Interviewer: What is the target, and where does the binder sit?

Designer: It is the IIB component of a lichenan-specific phosphotransferase system from Bacillota. The binder, a nanobody, is modelled against a patch of helices and loops. All structures and binding outcomes here are computational estimates, and none has been measured.

Interviewer: The target sequence is: MKNIMLMCNAGMSTSVLVRKMERVVEERNLELTIWAISETDFEKNWRKADAILLGPQVNYMKDKVIETVGDNVSVAVIDIVDYGRMNGEKVLDLAISLL

The starting nanobody is: QVQLVESGGGLVQAGGSLRLSCAASGRTFRVIWMGWFRQAPGKEREIVGAIFDDNGGAYYADSVRGRVTISRDYAQNTVYLQMNSLKPEDTAVYYCAAAFMVGLGGTGDFGPTFYWGQGTQVTVSS

Here is the predicted structure of the unmutated complex.
Amino acid sequence: MKNIMLMCNAGMSTSVLVRKMERVVEERNLELTIWAISETDFEKNWRKADAILLGPQVNYMKDKVIETVGDNVSVAVIDIVDYGRMNGEKVLDLAISLL
Amino acid sequence: QVQLVESGGGLVQAGGSLRLSCAASGRTFRVIWMGWFRQAPGKEREIVGAIFDDNGGAYYADSVRGRVTISRDYAQNTVYLQMNSLKPEDTAVYYCAAAFMVGLGGTGDFGPTFYWGQGTQVTVSS
Repeated sequence: MKNIMLMCNAGMSTSVLVRKMERVVEERNLELTIWAISETDFEKNWRKADAILLGPQVNYMKDKVIETVGDNVSVAVIDIVDYGRMNGEKVLDLAISLL
Repeated sequence: QVQLVESGGGLVQAGGSLRLSCAASGRTFRVIWMGWFRQAPGKEREIVGAIFDDNGGAYYADSVRGRVTISRDYAQNTVYLQMNSLKPEDTAVYYCAAAFMVGLGGTGDFGPTFYWGQGTQVTVSS
């Protein structure tokens, strides 16, 4: 069971995106879990992740996140168009590419 | 339906400034983000920057960081791009873009709606 960690600011948009990603996980019968966390909870939780996605609204944290996790976990920023369209499939495909 | 209408483009000398406006008209919804993309001749459309509704923060592409500011009039769903210290490589068609959340209380069932403007030309002469 792989854990995809999505770091963005809490909000309705993030919840919608996570639900759309979870639908794709179910449809493809994948062994994945998706967690959304805030940046304030990142430091104590990142070790639980097999891959980290950053929402575009926290893109400014990308370098700090990469410095923190090093080679232990792969990190990518969600494309702003994919985020705006709530494209759960493309965002999930990005996450899978990091595993 | 939403229409995005850009204005403020034109010809400007290198080192100059320009302010673009984009008004969202028609039936609008909760904003996910509003922002600006640009497309130079022979290049793919690229993000310039965007402002997000949930934290009010802005994203800026590295190529324009420090030279542009995005702001928003929430009452009129209008986004502005203030561009300073313009360079010839900033020459492009600038497109307003907006992503809106459509649905009851922002559930996932109705999904988002995404719109592009028609574009406004910015030309920076050397």

Numbering runs sequentially along each chain, not by an antibody scheme. Mutations are always in the binder, and the parent is the best design so far.

Take A99Y/G106Y/F114W, in CDR3. A99 rests on target G84, F114 on target V81 and R85, and G106 has no steady partner. Is this mutant predicted to hold the target more firmly than the parent?

Designer: No, far less firmly, and it has no reliable bound structure. Tyrosine may be too bulky against target G84, but any of the three enlargements could be responsible.

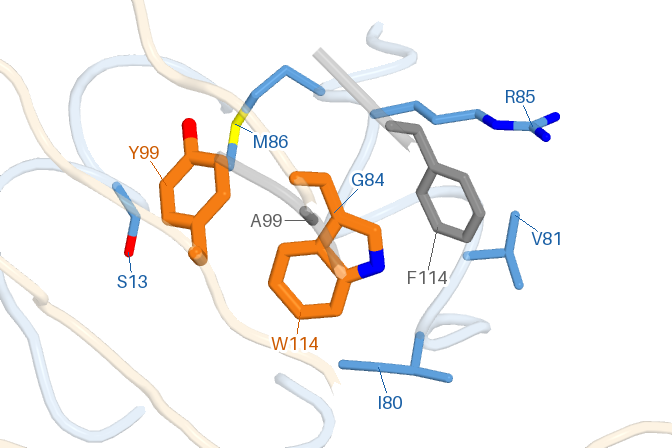
F114W and A99Y near target V81, G84 and R85, with old side chains gray, new ones orange and target residues blue. Dashes in these pictures mark polar contacts in a single prediction; the text counts only contacts that most of the models share.

Interviewer: In CDR1, R30 lies against target M12, while T107 in CDR3 has no lasting contact. How does R30I/T107E stack up in predicted binding?

Designer: Far behind the parent. Again the binder cannot be placed with confidence, so there are no contacts to explain the loss.

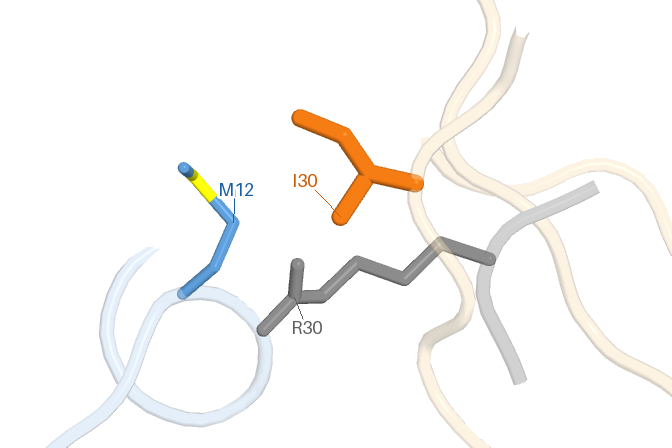
R30I beside target M12.

Interviewer: F114I alone replaces the ring against target V81 and R85. Does it show enhanced computed affinity?

Designer: Yes, enhanced, and it becomes the parent. Isoleucine touches the same residues, so a smaller, branched hydrophobe probably fits that surface better.

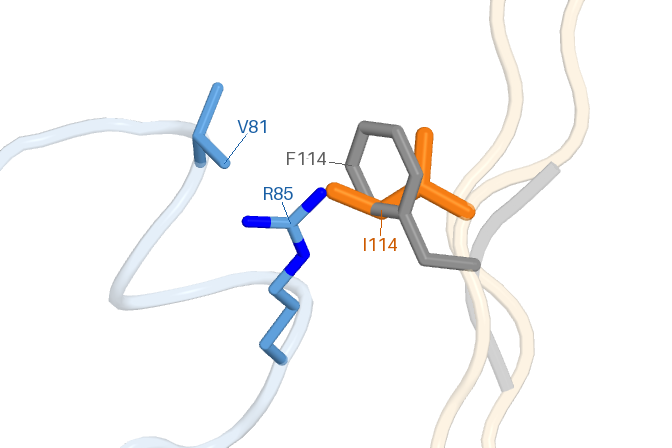
F114I beside target V81 and R85.

Interviewer: Y59 in CDR2 meets target P56 and N59. In CDR3, P112 meets target R85 and M86, and D109 has no steady partner. Is predicted binding lower or higher after Y59R/D109N/P112M?

Designer: Lower. M112 additionally reaches target V16 and K20, but R59 loses target P56, and binder F52 loses target Y83. N109 stays uninvolved. Losing the ring at 59 may outweigh methionine's reach, though the mutations aren't separated.

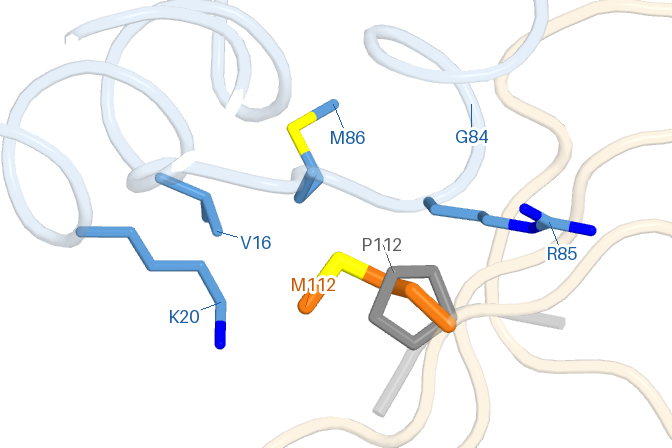
P112M among target V16, K20, R85 and M86.

Interviewer: N55 in CDR2 touches target N9, and P112 still sits on target R85 and M86. Say whether N55S/P112F hurts or helps modelled binding.

Designer: It helps, and both mutations carry forward. S55 only grazes target Q57, while F112 keeps proline's partners and adds target V16 and K20. The ring plausibly covers a nonpolar patch formed by valine, methionine and the carbon stems of lysine and arginine.

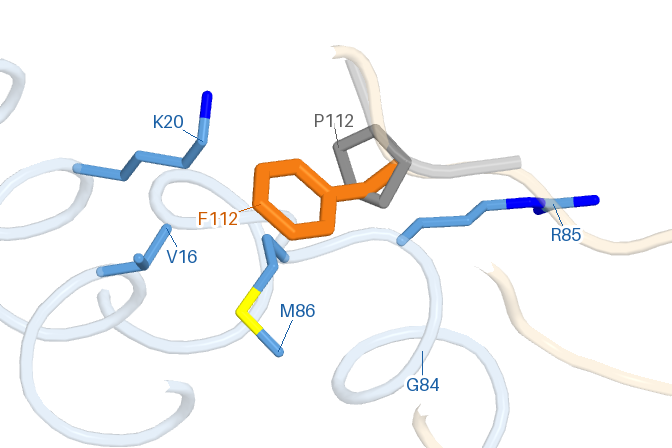
P112F among target V16, K20, R85 and M86.

Interviewer: I'm curious about R30Y, which replaces the arginine on target M12. Is the target expected to be held more firmly?

Designer: No, about as firmly, so the parent stays. Tyrosine makes no steady contact, suggesting that touching target M12 from here contributes little.

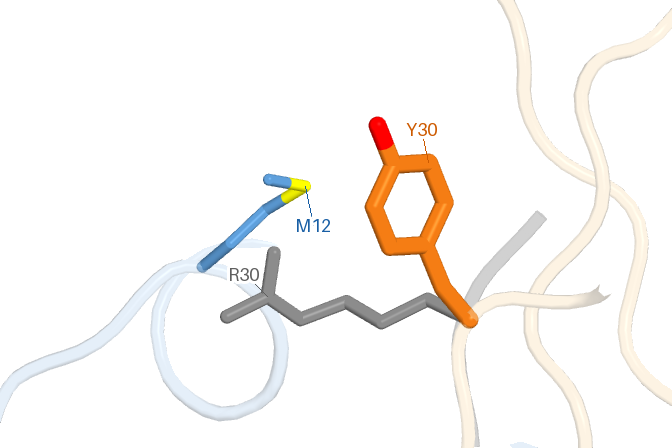
R30Y near target M12.

Interviewer: S55N restores asparagine where serine grazes target Q57. How does its predicted binding compare with the parent's?

Designer: Roughly level, and S55 stays. N55 finds no stable partner, while binder I32 picks up target G84. Since undoing N55S costs essentially nothing, the earlier gain points to P112F.

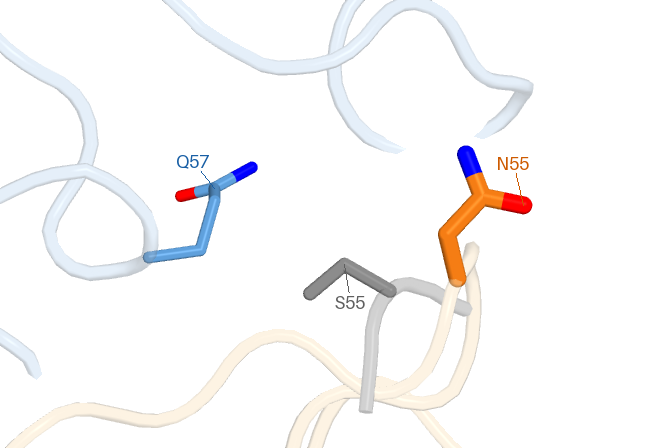
S55N near target Q57.

Interviewer: In CDR2, D54 brushes target S13 and S55 brushes target Q57. M101 in CDR3 currently has no steady contact. Does D54E/S55N/M101L enhance predicted affinity?

Designer: No, it is diminished. E54 hydrogen-bonds to target S13 and the backbone of target M12 and S13. N55 skims target N9 and Q57, and L101 skims target M12. These contacts don't explain the drop. S55N alone is neutral, so M101L may carry a cost, but it isn't isolated.

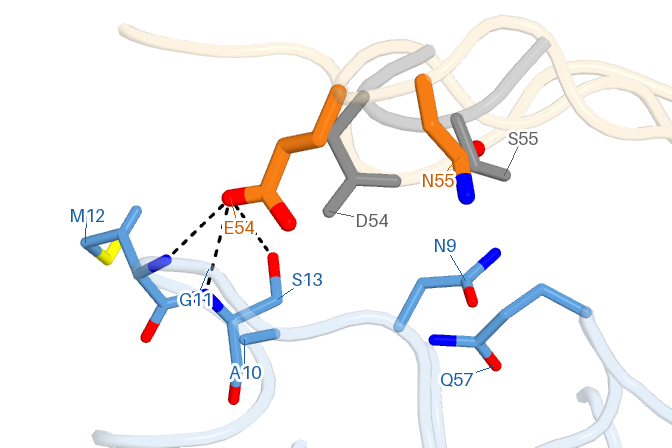
D54E and S55N near target N9, M12, S13 and Q57.

Interviewer: W33 in CDR1 lies against target I80 and G84 and hydrogen-bonds to that isoleucine's backbone. M101 remains unengaged. Is computed binding lower or higher after W33F/M101L?

Designer: Much lower. F33 keeps the packing but lacks tryptophan's ring NH, so the hydrogen bond disappears. That is a likely cost, although L101, which has no steady contact, could contribute too.

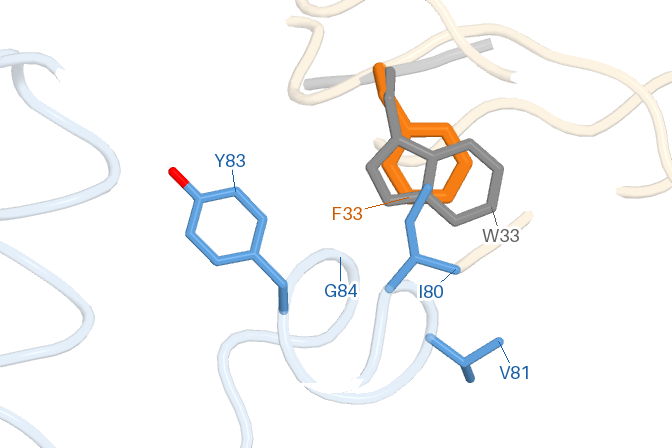
W33F beside target I80 and G84.

Interviewer: Within CDR2, D54 brushes target S13, G57 has no regular partner, and Y59 rests on target N59. Does D54E/G57R/Y59F hurt or help predicted binding?

Designer: It helps, giving a new parent. E54 again hydrogen-bonds to target M12 and S13. R57 forms a salt bridge with target E39, and both hydrogen-bonds to and leans on target Y60. F59 covers target P56 and N59. The added polar pairings probably matter, but no single mutation can take the credit.

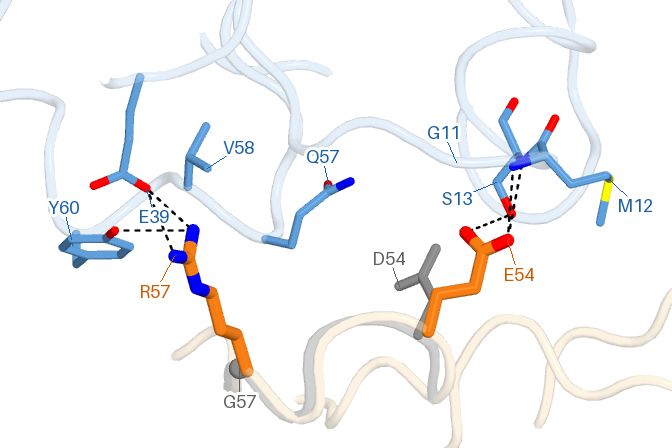
D54E and G57R near target M12, S13, E39 and Y60.

Interviewer: F52 in CDR2 nestles among target P56, Q57, I80 and Y83. Is F52V predicted to leave the target more firmly bound?

Designer: No, less firmly. Valine retains only target Q57, and binder F59 loses target P56. Binder F37 and S55 gain contact with target I80 and Q57, respectively, but that apparently cannot replace a ring spanning this surface.

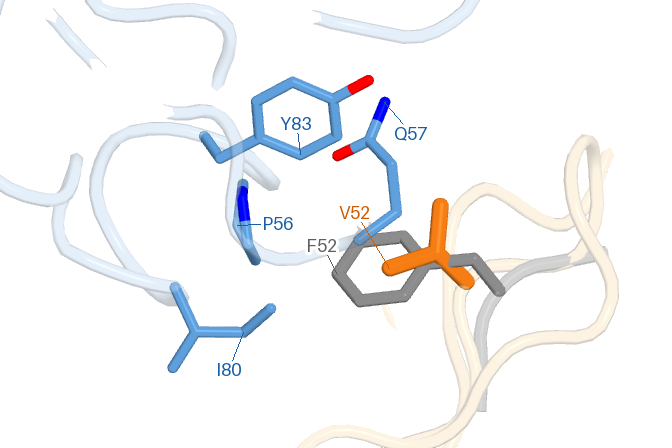
F52V among target P56, Q57, I80 and Y83.

Interviewer: F59 covers target P56 and N59, and I114 touches target V81 and R85. Where does F59L/I114L stand on modelled binding?

Designer: Behind the parent. L59 trades target P56 for I80, L114 adds target G84, and binder R30 leaves target M12. A flat ring may suit the proline better than leucine does, though the altered branching at 114 could also matter.

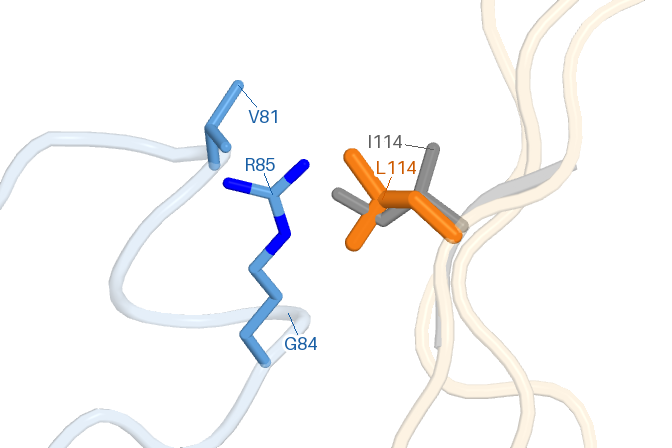
I114L beside target V81, G84 and R85.

Interviewer: F110 in CDR3 makes no lasting contact with the target. Does F110Y enhance expected affinity?

Designer: No, it is comparable, and the parent stays. Tyrosine is equally uninvolved, so its hydroxyl presumably finds nothing on the target to bond with.

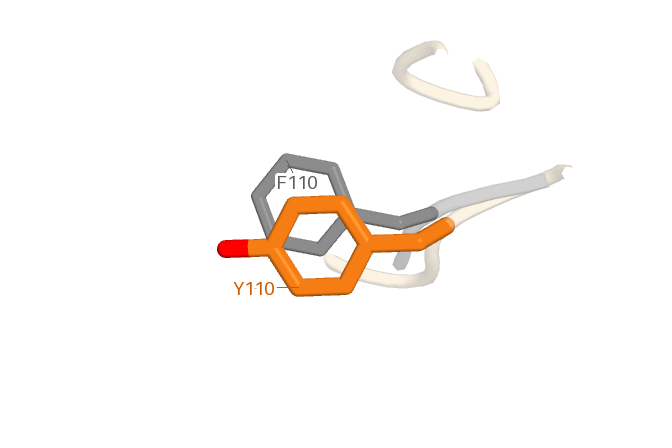
F110Y, with no target residue close enough to draw.

Interviewer: In the current parent, R30 still touches target M12. Is predicted binding lower or higher after R30Y in this setting?

Designer: Neither; it is essentially the same, and R30 stays. This time tyrosine does rest on target M12, which again suggests that this contact counts for little.

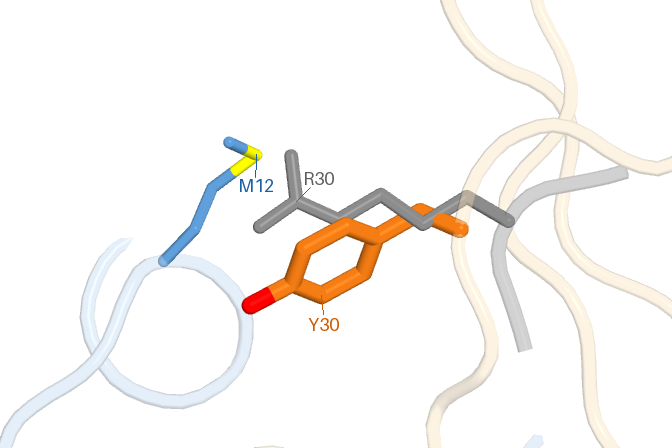
R30Y beside target M12.

Interviewer: R30Q/F59E replaces that arginine on target M12 and the ring on target P56 and N59. Say whether it hurts or helps computed binding.

Designer: It hurts. Q30 has no steady partner. E59 leaves target P56, touches target Q57, N59 and Y60, and hydrogen-bonds to that tyrosine's backbone, while binder R57 loses its own hydrogen bond to the tyrosine. Glutamate may both sacrifice ring packing and disturb its neighbour, though R30Q could share the blame.

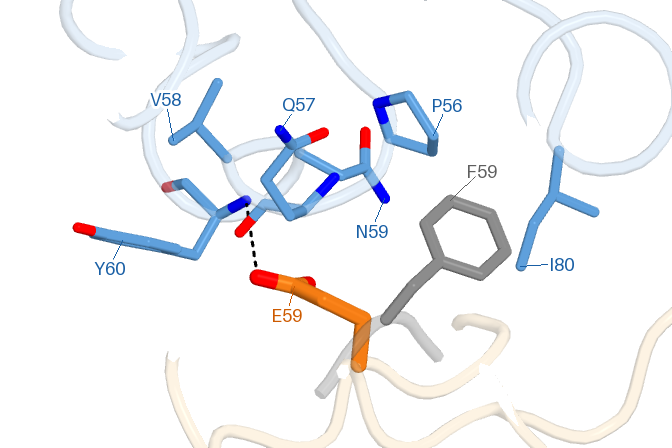
F59E near target P56, Q57, N59 and Y60.

Interviewer: S55 skims target N9 and Q57, R57 engages target E39 and Y60, and F59 covers target P56 and N59. Is S55G/R57N/F59N expected to grip more firmly?

Designer: No, less firmly. G55 and N57 have no stable partners, so the salt bridge is gone. Binder N59 hydrogen-bonds to the backbone of target P56 and touches target Q57, while binder F37 and I114 add target I80 and G84, respectively. These gains seem too small to offset losing the arginine and the ring, and glycine may also loosen the loop.

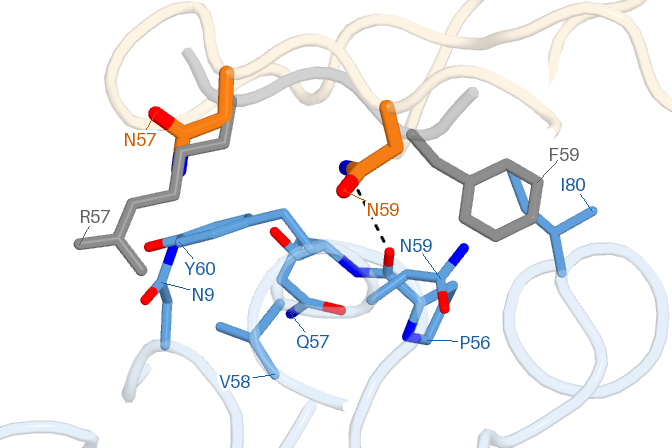
F59N and R57N near target P56, Q57, N59 and Y60.

Interviewer: F59 sits on target P56 and N59, while F100 in CDR3 has no regular contact. How does F59Y/F100Y stack up in predicted binding?

Designer: Roughly level, so the parent stays. Y59 keeps the same partners and Y100 gains none. Either ring seems to serve at 59, which suggests the earlier CDR2 gain comes from D54E, G57R or both.

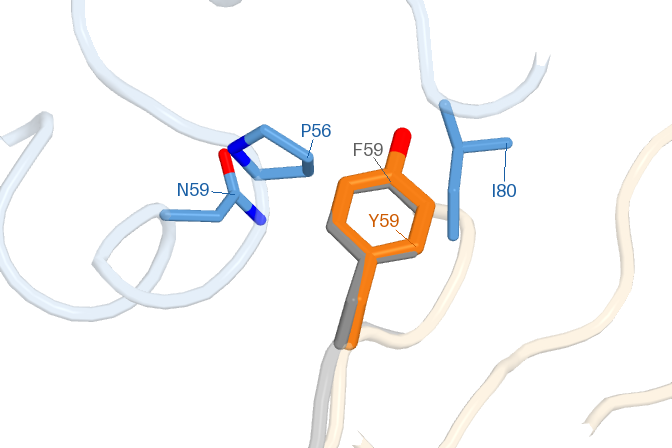
F59Y beside target P56, N59 and I80.

Interviewer: Which design is best overall?

Designer: The one carrying D54E/N55S/G57R/Y59F/P112F/F114I. It is predicted to bind far better than the starting nanobody, with a confidently modelled interface.

Its sequence is: QVQLVESGGGLVQAGGSLRLSCAASGRTFRVIWMGWFRQAPGKEREIVGAIFDESGRAFYADSVRGRVTISRDYAQNTVYLQMNSLKPEDTAVYYCAAAFMVGLGGTGDFGFTIYWGQGTQVTVSS

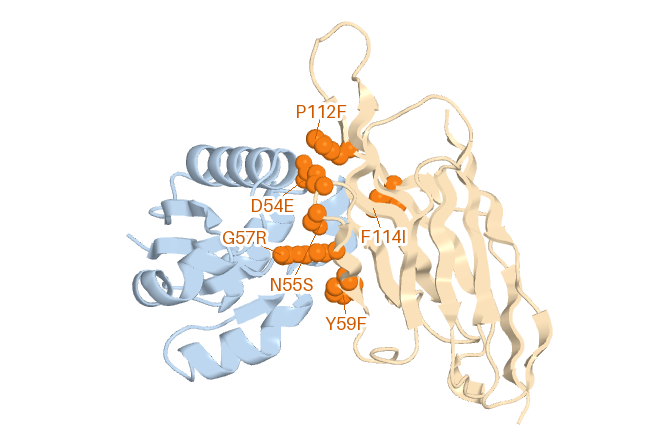
The whole final complex, with the target pale blue, the binder pale orange and side chains that differ from the start as orange spheres.

Interviewer: What does this target want from a binder?

Designer: The predictions favor a hydrophobic core with well-placed polar partners. In CDR3, that means phenylalanine at 112 across target V16, K20, R85 and M86, and compact isoleucine at 114 against target V81 and R85. In CDR2, they favor a ring at 52 spanning target P56, Q57, I80 and Y83, and probably phenylalanine or tyrosine at 59.

With less certainty, because the mutations come in groups, they favor tryptophan at 33 bonding to the backbone of target I80, glutamate at 54 reaching target M12 and S13, and arginine at 57 pairing with target E39 and Y60.

Tyrosine at binder positions 30, 100 or 110 offers no evident gain. The predictions argue against shrinking 52, giving up the ring at 59, or enlarging 99, 106 and 114 together, and extra contacts alone do not ensure better predicted binding.